Nanobody substitutions against a DUF3037 domain-containing protein

The nanobody covers a surface of helices and loops on its target, a DUF3037 domain-containing protein from the Terrabacteria group. Aromatic and aliphatic side chains lie there among charged and polar ones. Every structure and binding effect described here comes from computer modelling rather than experiment.

Target sequence: MHSYEYAIVRFVPRVERQEFINVGVLISCKAQRLLQASYALDQARLLAFAPEADLAFVESHLQHLVAVCEGQGPIGQLDFRERFYWLSAPRSTILQLSPLHAGLCKDLSAALNHLMQRFVLMAKKD

Starting nanobody: EVQLVESGGGLVQAGGSLRLFCAASGFTISSYEVAWLRQAPGKRREWVALIDSAGFPVYADSVKDRFTISRDNAKNTVSLQMNSLKPEDTAIYFCARVGPPYGDLWGQGTQVTVSS

Residues are numbered sequentially along each chain, not by an antibody scheme. Each variant is made from, and compared with, the parent, meaning the best nanobody so far.

1. Binder D52, in CDR2, hydrogen-bonds to the side chain and backbone of target S92 and rests against target T93. What does D52G do? Predicted affinity falls, and no reliable pose emerges. Glycine has no side chain to accept those bonds, which probably loosens the hold on this target loop.

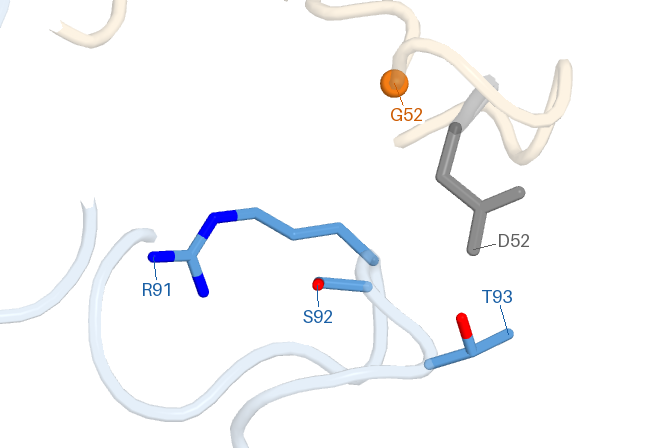
D52G beside target R91, S92 and T93, with the old side chain gray, the new residue orange and target residues blue. Dashes in these pictures mark polar contacts in a single prediction; the description keeps to bonds found in a majority of the models.

2. What follows from V58E, which puts a charge where a CDR2 valine touches target P90? The variant is less likely to bind, by the model, and its placement is uncertain. A longer, charged side chain may fit poorly beside the nonpolar proline ring.

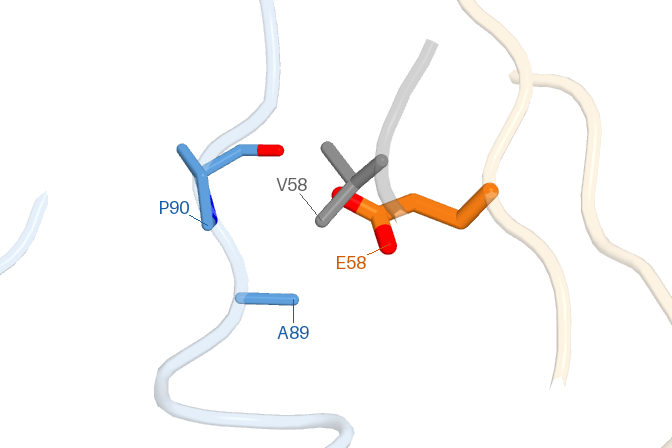
V58E beside target A89 and P90.

3. How does D52Y fare, with an aromatic ring replacing the aspartate bonded to target S92? Predicted affinity falls. There is no dependable pose to inspect, but tyrosine may be too large to reproduce the aspartate's close hydrogen bonds.

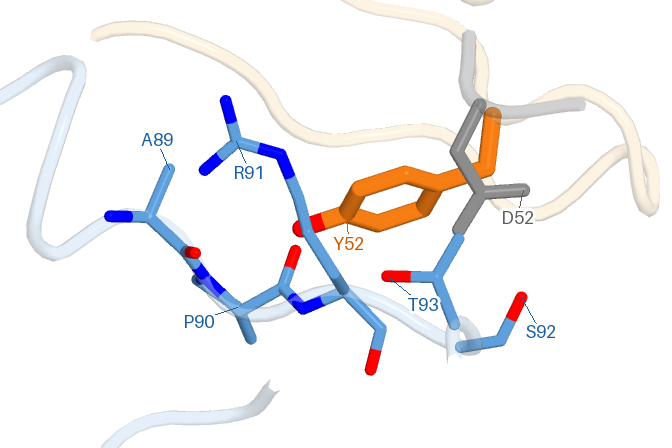
D52Y overlaid on the parent's pose, with target A89 through T93.

4. D52H/V98F changes that same aspartate and a CDR3 valine lying against target I75 and W86. What is the result? Predicted affinity falls, with no clear binding geometry. Losing the aspartate could be enough, as in the earlier variants, so the effect of binder F98 is unknown.

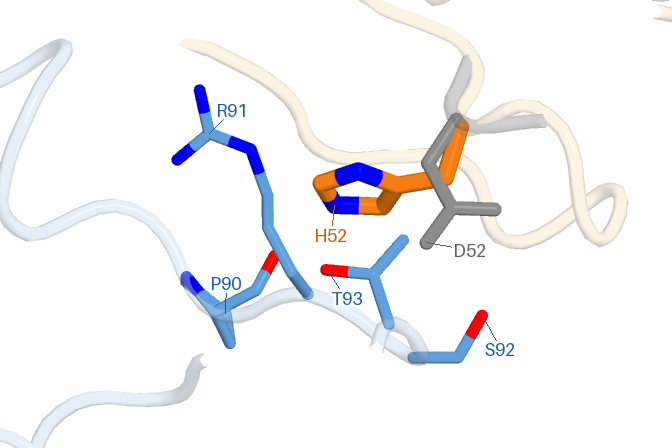
D52H overlaid on the parent's pose, with target P90 through T93.

5. Binder S53, in CDR2, only grazes target T93. What happens with S53Y? Predicted affinity rises, and this variant becomes the parent. The tyrosine lies against target F57, H61 and T93 and hydrogen-bonds to the backbone of target I94, apparently reaching a surface that serine could not. Elsewhere, binder D61 gains a backbone hydrogen bond with target Y85.

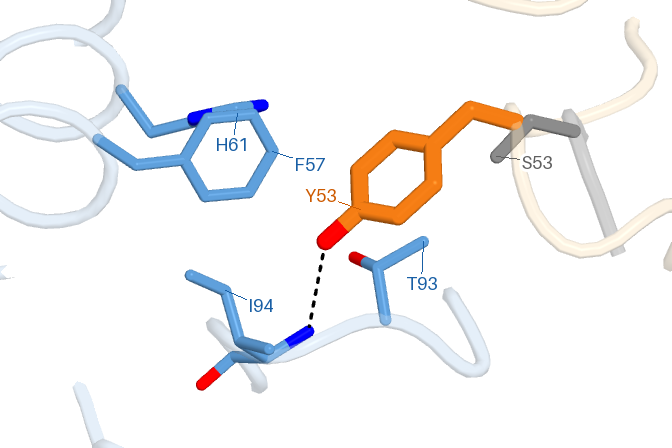
S53Y among target F57, H61, T93 and I94.

6. Binder E33 (CDR1) hydrogen-bonds to target W86 and forms a salt bridge with target R91. Binder F56 (CDR2) touches target S92, and binder P100 (CDR3) meets target S60, H61 and H64. What does E33D/F56N/P100N do? Predicted affinity falls sharply, leaving no trustworthy pose. A shorter acid and the loss of two rings could all contribute.

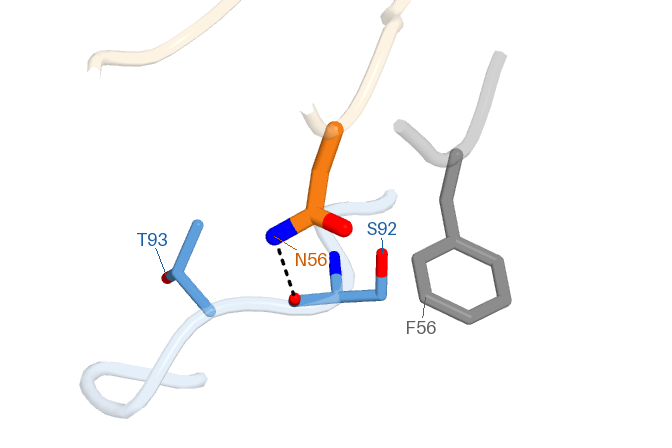
F56N beside target S92 and T93.

7. What comes of G99Q, which adds a side chain to a CDR3 glycine that brushes target H64? The variant is far less likely to bind, by the model, and cannot be placed with confidence. The loop may need glycine's small size or backbone freedom.

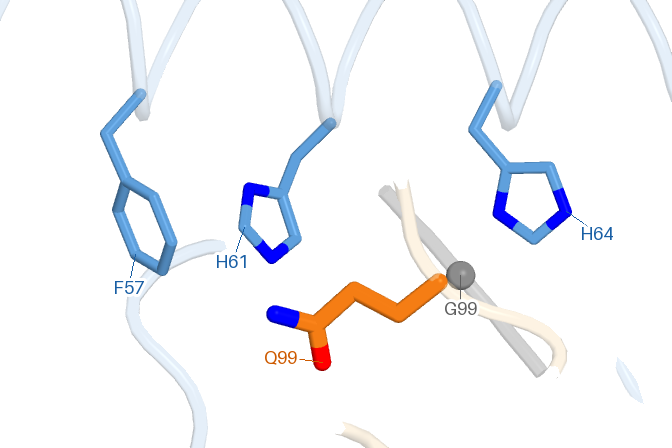
G99Q near target F57, H61 and H64.

8. How does V58G fare, removing the CDR2 side chain that touches target P90? Predicted affinity rises, and the substitution is kept. Binder G58 has no lasting target contact, and the bond from binder D61 disappears. However, binder L37 now meets target P74, and binder D104 hydrogen-bonds to target H64. Removing bulk may let the nanobody settle differently.

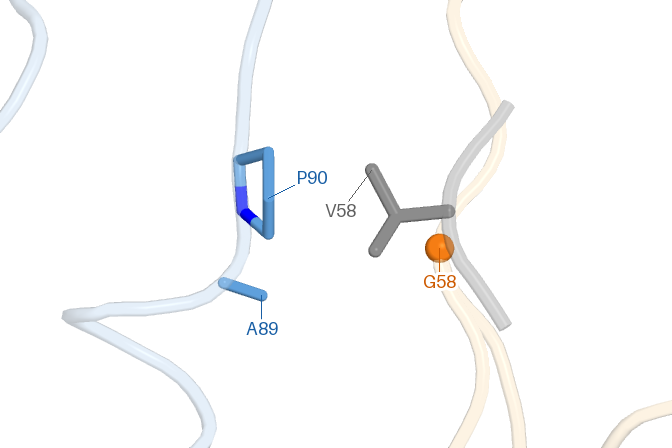
V58G beside target A89 and P90.

9. Binder P100 sits against the target helix bearing S60, H61 and H64. What is the effect of P100H? Predicted affinity falls steeply. The histidine only skims target H64, and binder D52 loses contact with target R91. Proline's compact ring probably both fits the helix and shapes CDR3.

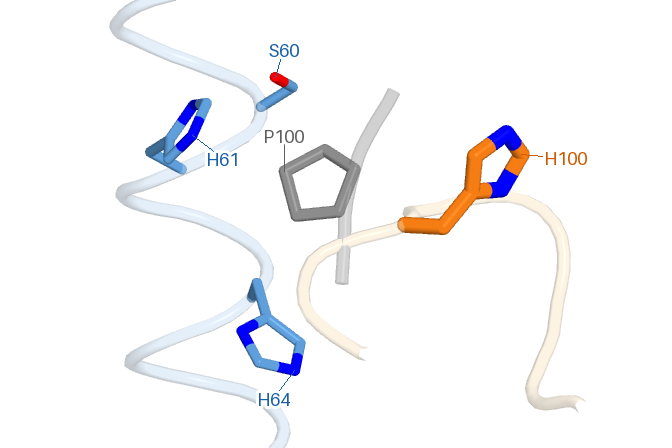
P100H beside target S60, H61 and H64.

10. Binder D104, in CDR3, hydrogen-bonds to target H64 and touches target G73 and P74. What does D104L do? The variant is much less likely to bind, by the model. Leucine contacts target Q77 instead, and binder L37 leaves target P74, although binder V98 reaches target H64. A side chain unable to hydrogen-bond seems ill suited here.

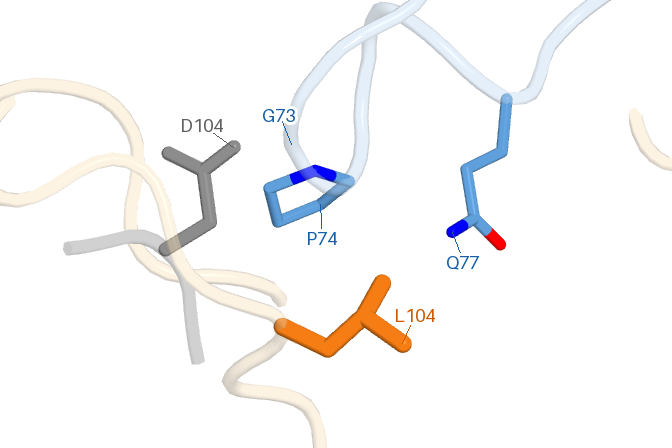
D104L with target G73, P74 and Q77, the parent overlaid on the variant's pose.

11. In CDR2, binder L50 touches target W86, while binder F56 lies along target P90, R91 and S92. What follows from L50V/F56Q? Predicted affinity falls sharply. Of those contacts only the one to target P90 goes, and binder Y102 gains target Q72, but binder Y53 and D104 lose their hydrogen bonds. Reduced nonpolar bulk at either position may shift the interface.

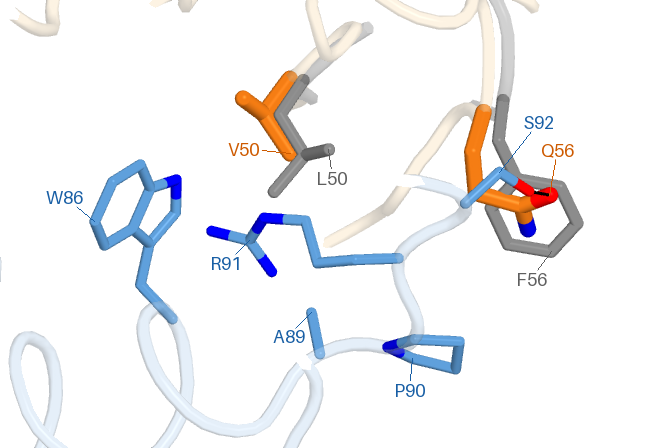
L50V/F56Q with target W86 and A89 through S92.

12. What happens when L50Q/V98T makes two nonpolar residues polar, both touching target W86 and the second also target I75? Predicted affinity rises, and both substitutions pass into the parent. Binder Q50 adds a hydrogen bond to its contact with target W86, and binder T98 meets target P74 and I75. Binder D52 gains hydrogen bonds to target T93, while binder E33 loses its salt bridge and its packing against target W86. The new bonds may outweigh the losses, though neither substitution is tested alone.

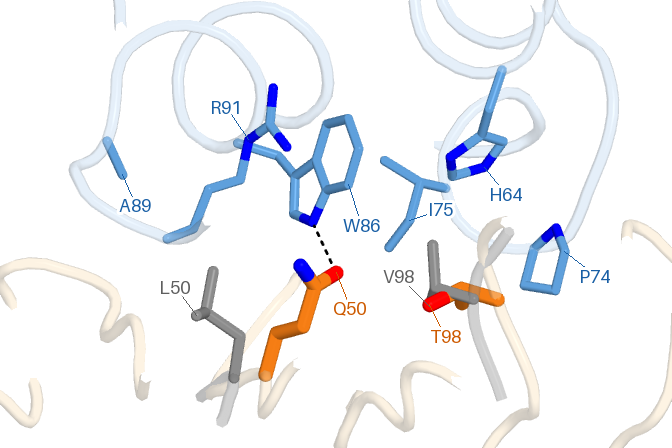
L50Q/V98T with target H64, P74, I75, W86, A89 and R91.

13. Binder E33 now only brushes target H61, H64 and W86, and binder G58 grazes target P90 and R91. How does E33S/G58Q fare? It is far less likely to bind, by the model, and no convincing pose is found. Renewed bulk at binder position 58 is a plausible cause, but the lost glutamate may matter too.

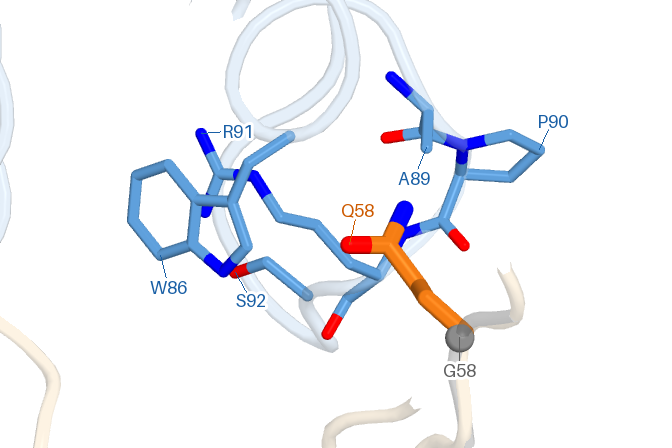
G58Q overlaid on the parent's pose, with target W86 and A89 through S92.

14. Y53P/G58V replaces the tyrosine against target F57, H61 and T93 and the glycine near target P90. What is the result? Predicted affinity falls greatly. Valine regains target P90 and binder E33 its salt bridge, but proline makes no stable contact, and binder D52 shifts toward target S92. Both substitutions remove residues favored earlier, so both may contribute.

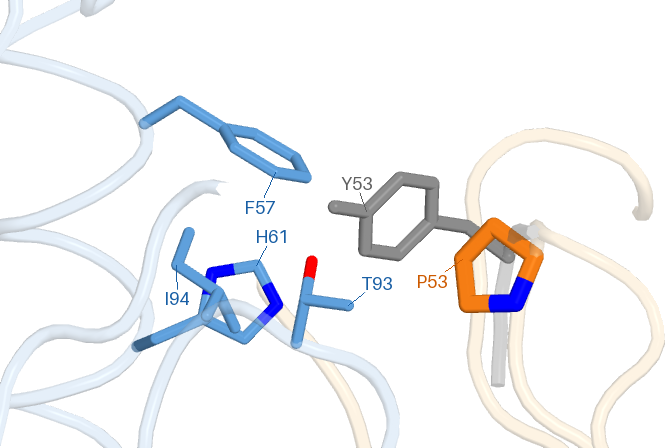
Y53P among target F57, H61, T93 and I94.

15. Binder A35 (CDR1) grazes target I75, and binder F56 lies along target R91 through T93. Binder Y102 (CDR3) touches target H64, Q72 and G73, hydrogen-bonding to that glycine's backbone. What does A35G/F56Y/Y102M do? The variant is more likely to bind, by the model, and becomes the parent. Glycine makes no steady contact, tyrosine keeps target R91 and S92, and methionine meets target A67. Binder E33 gains a hydrogen bond to target H61, and binder Q50 one to the backbone of target R91. These bonds may explain the gain, which cannot be assigned to one substitution.

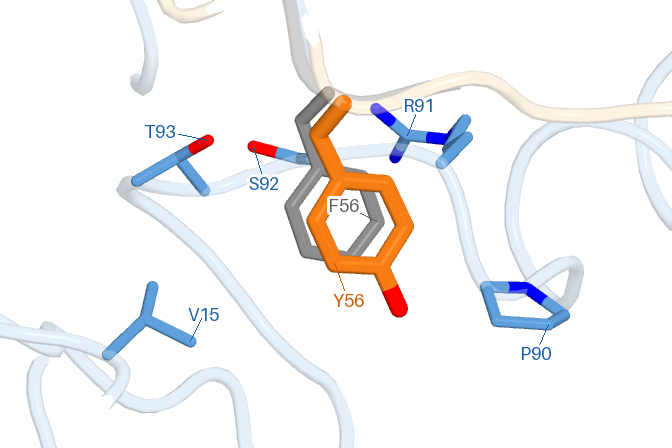
F56Y with target V15 and P90 through T93.

16. Binder S31 (CDR1) skims target F57, binder P57 (CDR2) skims target P90 and R91, and binder P100 rests on target S60, H61 and H64. What comes of S31D/P57S/P100L? Predicted affinity falls steeply. Aspartate has no lasting contact, serine grazes target P90, leucine keeps the helix contacts, and binder Y53 leaves target I94. These modest changes explain little, but losing two prolines may loosen the loops.

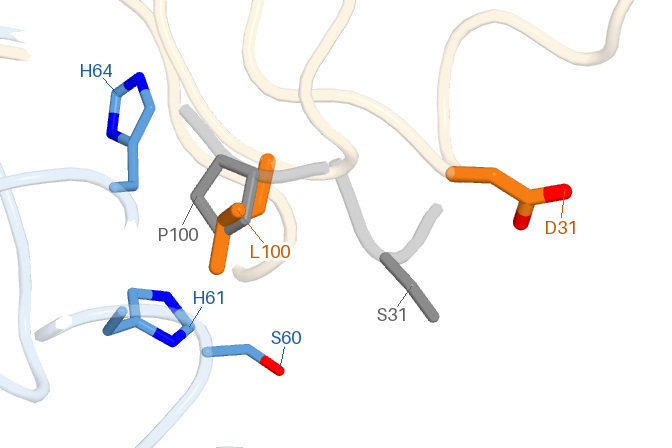
S31D/P100L with target S60, H61 and H64.

17. What is the effect of Q50L/P57A, replacing the glutamine bonded to target W86 and R91 and the proline near target P90? The variant is much less likely to bind, by the model, and has no reliable pose. Leucine cannot make the glutamine's hydrogen bonds, and alanine may leave CDR2 more flexible. Either could be responsible.

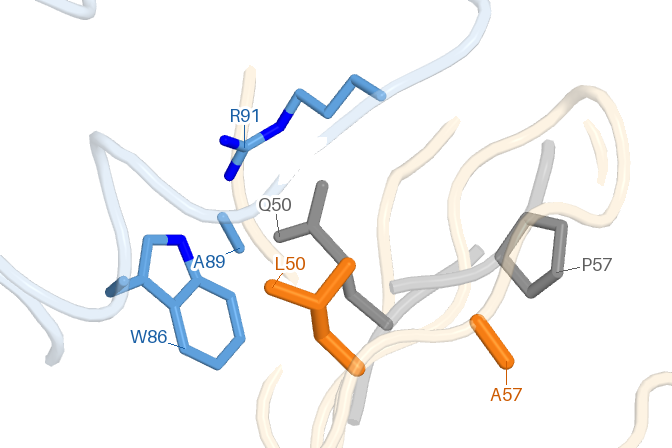
Q50L/P57A with target W86, A89 and R91.

18. How does G99F fare, placing a ring where the CDR3 glycine lightly touches target H64? Predicted affinity falls sharply. Phenylalanine reaches target H61, H64, V68 and W86, but binder Q50 stops packing against target W86, and binder E33 and L37 change partners. As with glutamine here, added bulk probably disturbs the surrounding fit.

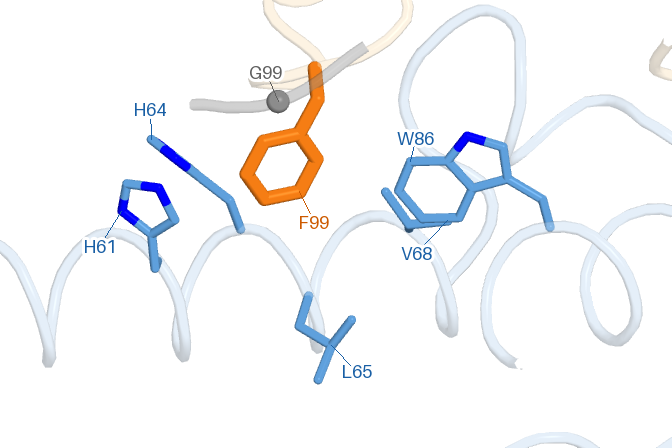
G99F among target H61, H64, L65, V68 and W86.

The best design is variant 15, which carries A35G/L50Q/S53Y/F56Y/V58G/V98T/Y102M. Its pose is confidently modelled, and its predicted affinity is far above that of the starting nanobody.

Final nanobody: EVQLVESGGGLVQAGGSLRLFCAASGFTISSYEVGWLRQAPGKRREWVAQIDYAGYPGYADSVKDRFTISRDNAKNTVSLQMNSLKPEDTAIYFCARTGPPMGDLWGQGTQVTVSS

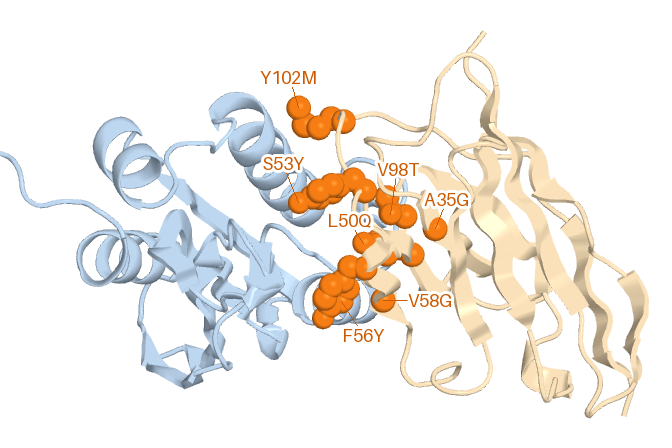
The final complex, with the target pale blue, the binder pale orange and side chains that differ from the start as orange spheres.

Against this target, the predictions favor a CDR2 that combines hydrogen bonds with aromatic packing. That means an amide at binder position 50 for target W86 and the R91 backbone, and aspartate at binder position 52 for the target loop around T93. Rings suit binder position 53, against target F57 and I94, and binder position 56, against target R91 and S92.

In CDR3, they favor compact binder T98 beside target I75, binder P100 against the helix bearing target H61 and H64, and a hydrogen-bonding binder D104. In CDR1, binder E33 bonds to target H61. The framework also contributes, though it is never varied: binder R44 pairs with target D79, binder W47 lies against target W86 and A89, and binder L37 and W106 meet target P74.

The predictions disfavor adding side chains at binder positions 58 and 99 or replacing binder D52, P100 or D104. Replacing binder P57 is also suspect, though it is only tried alongside other substitutions.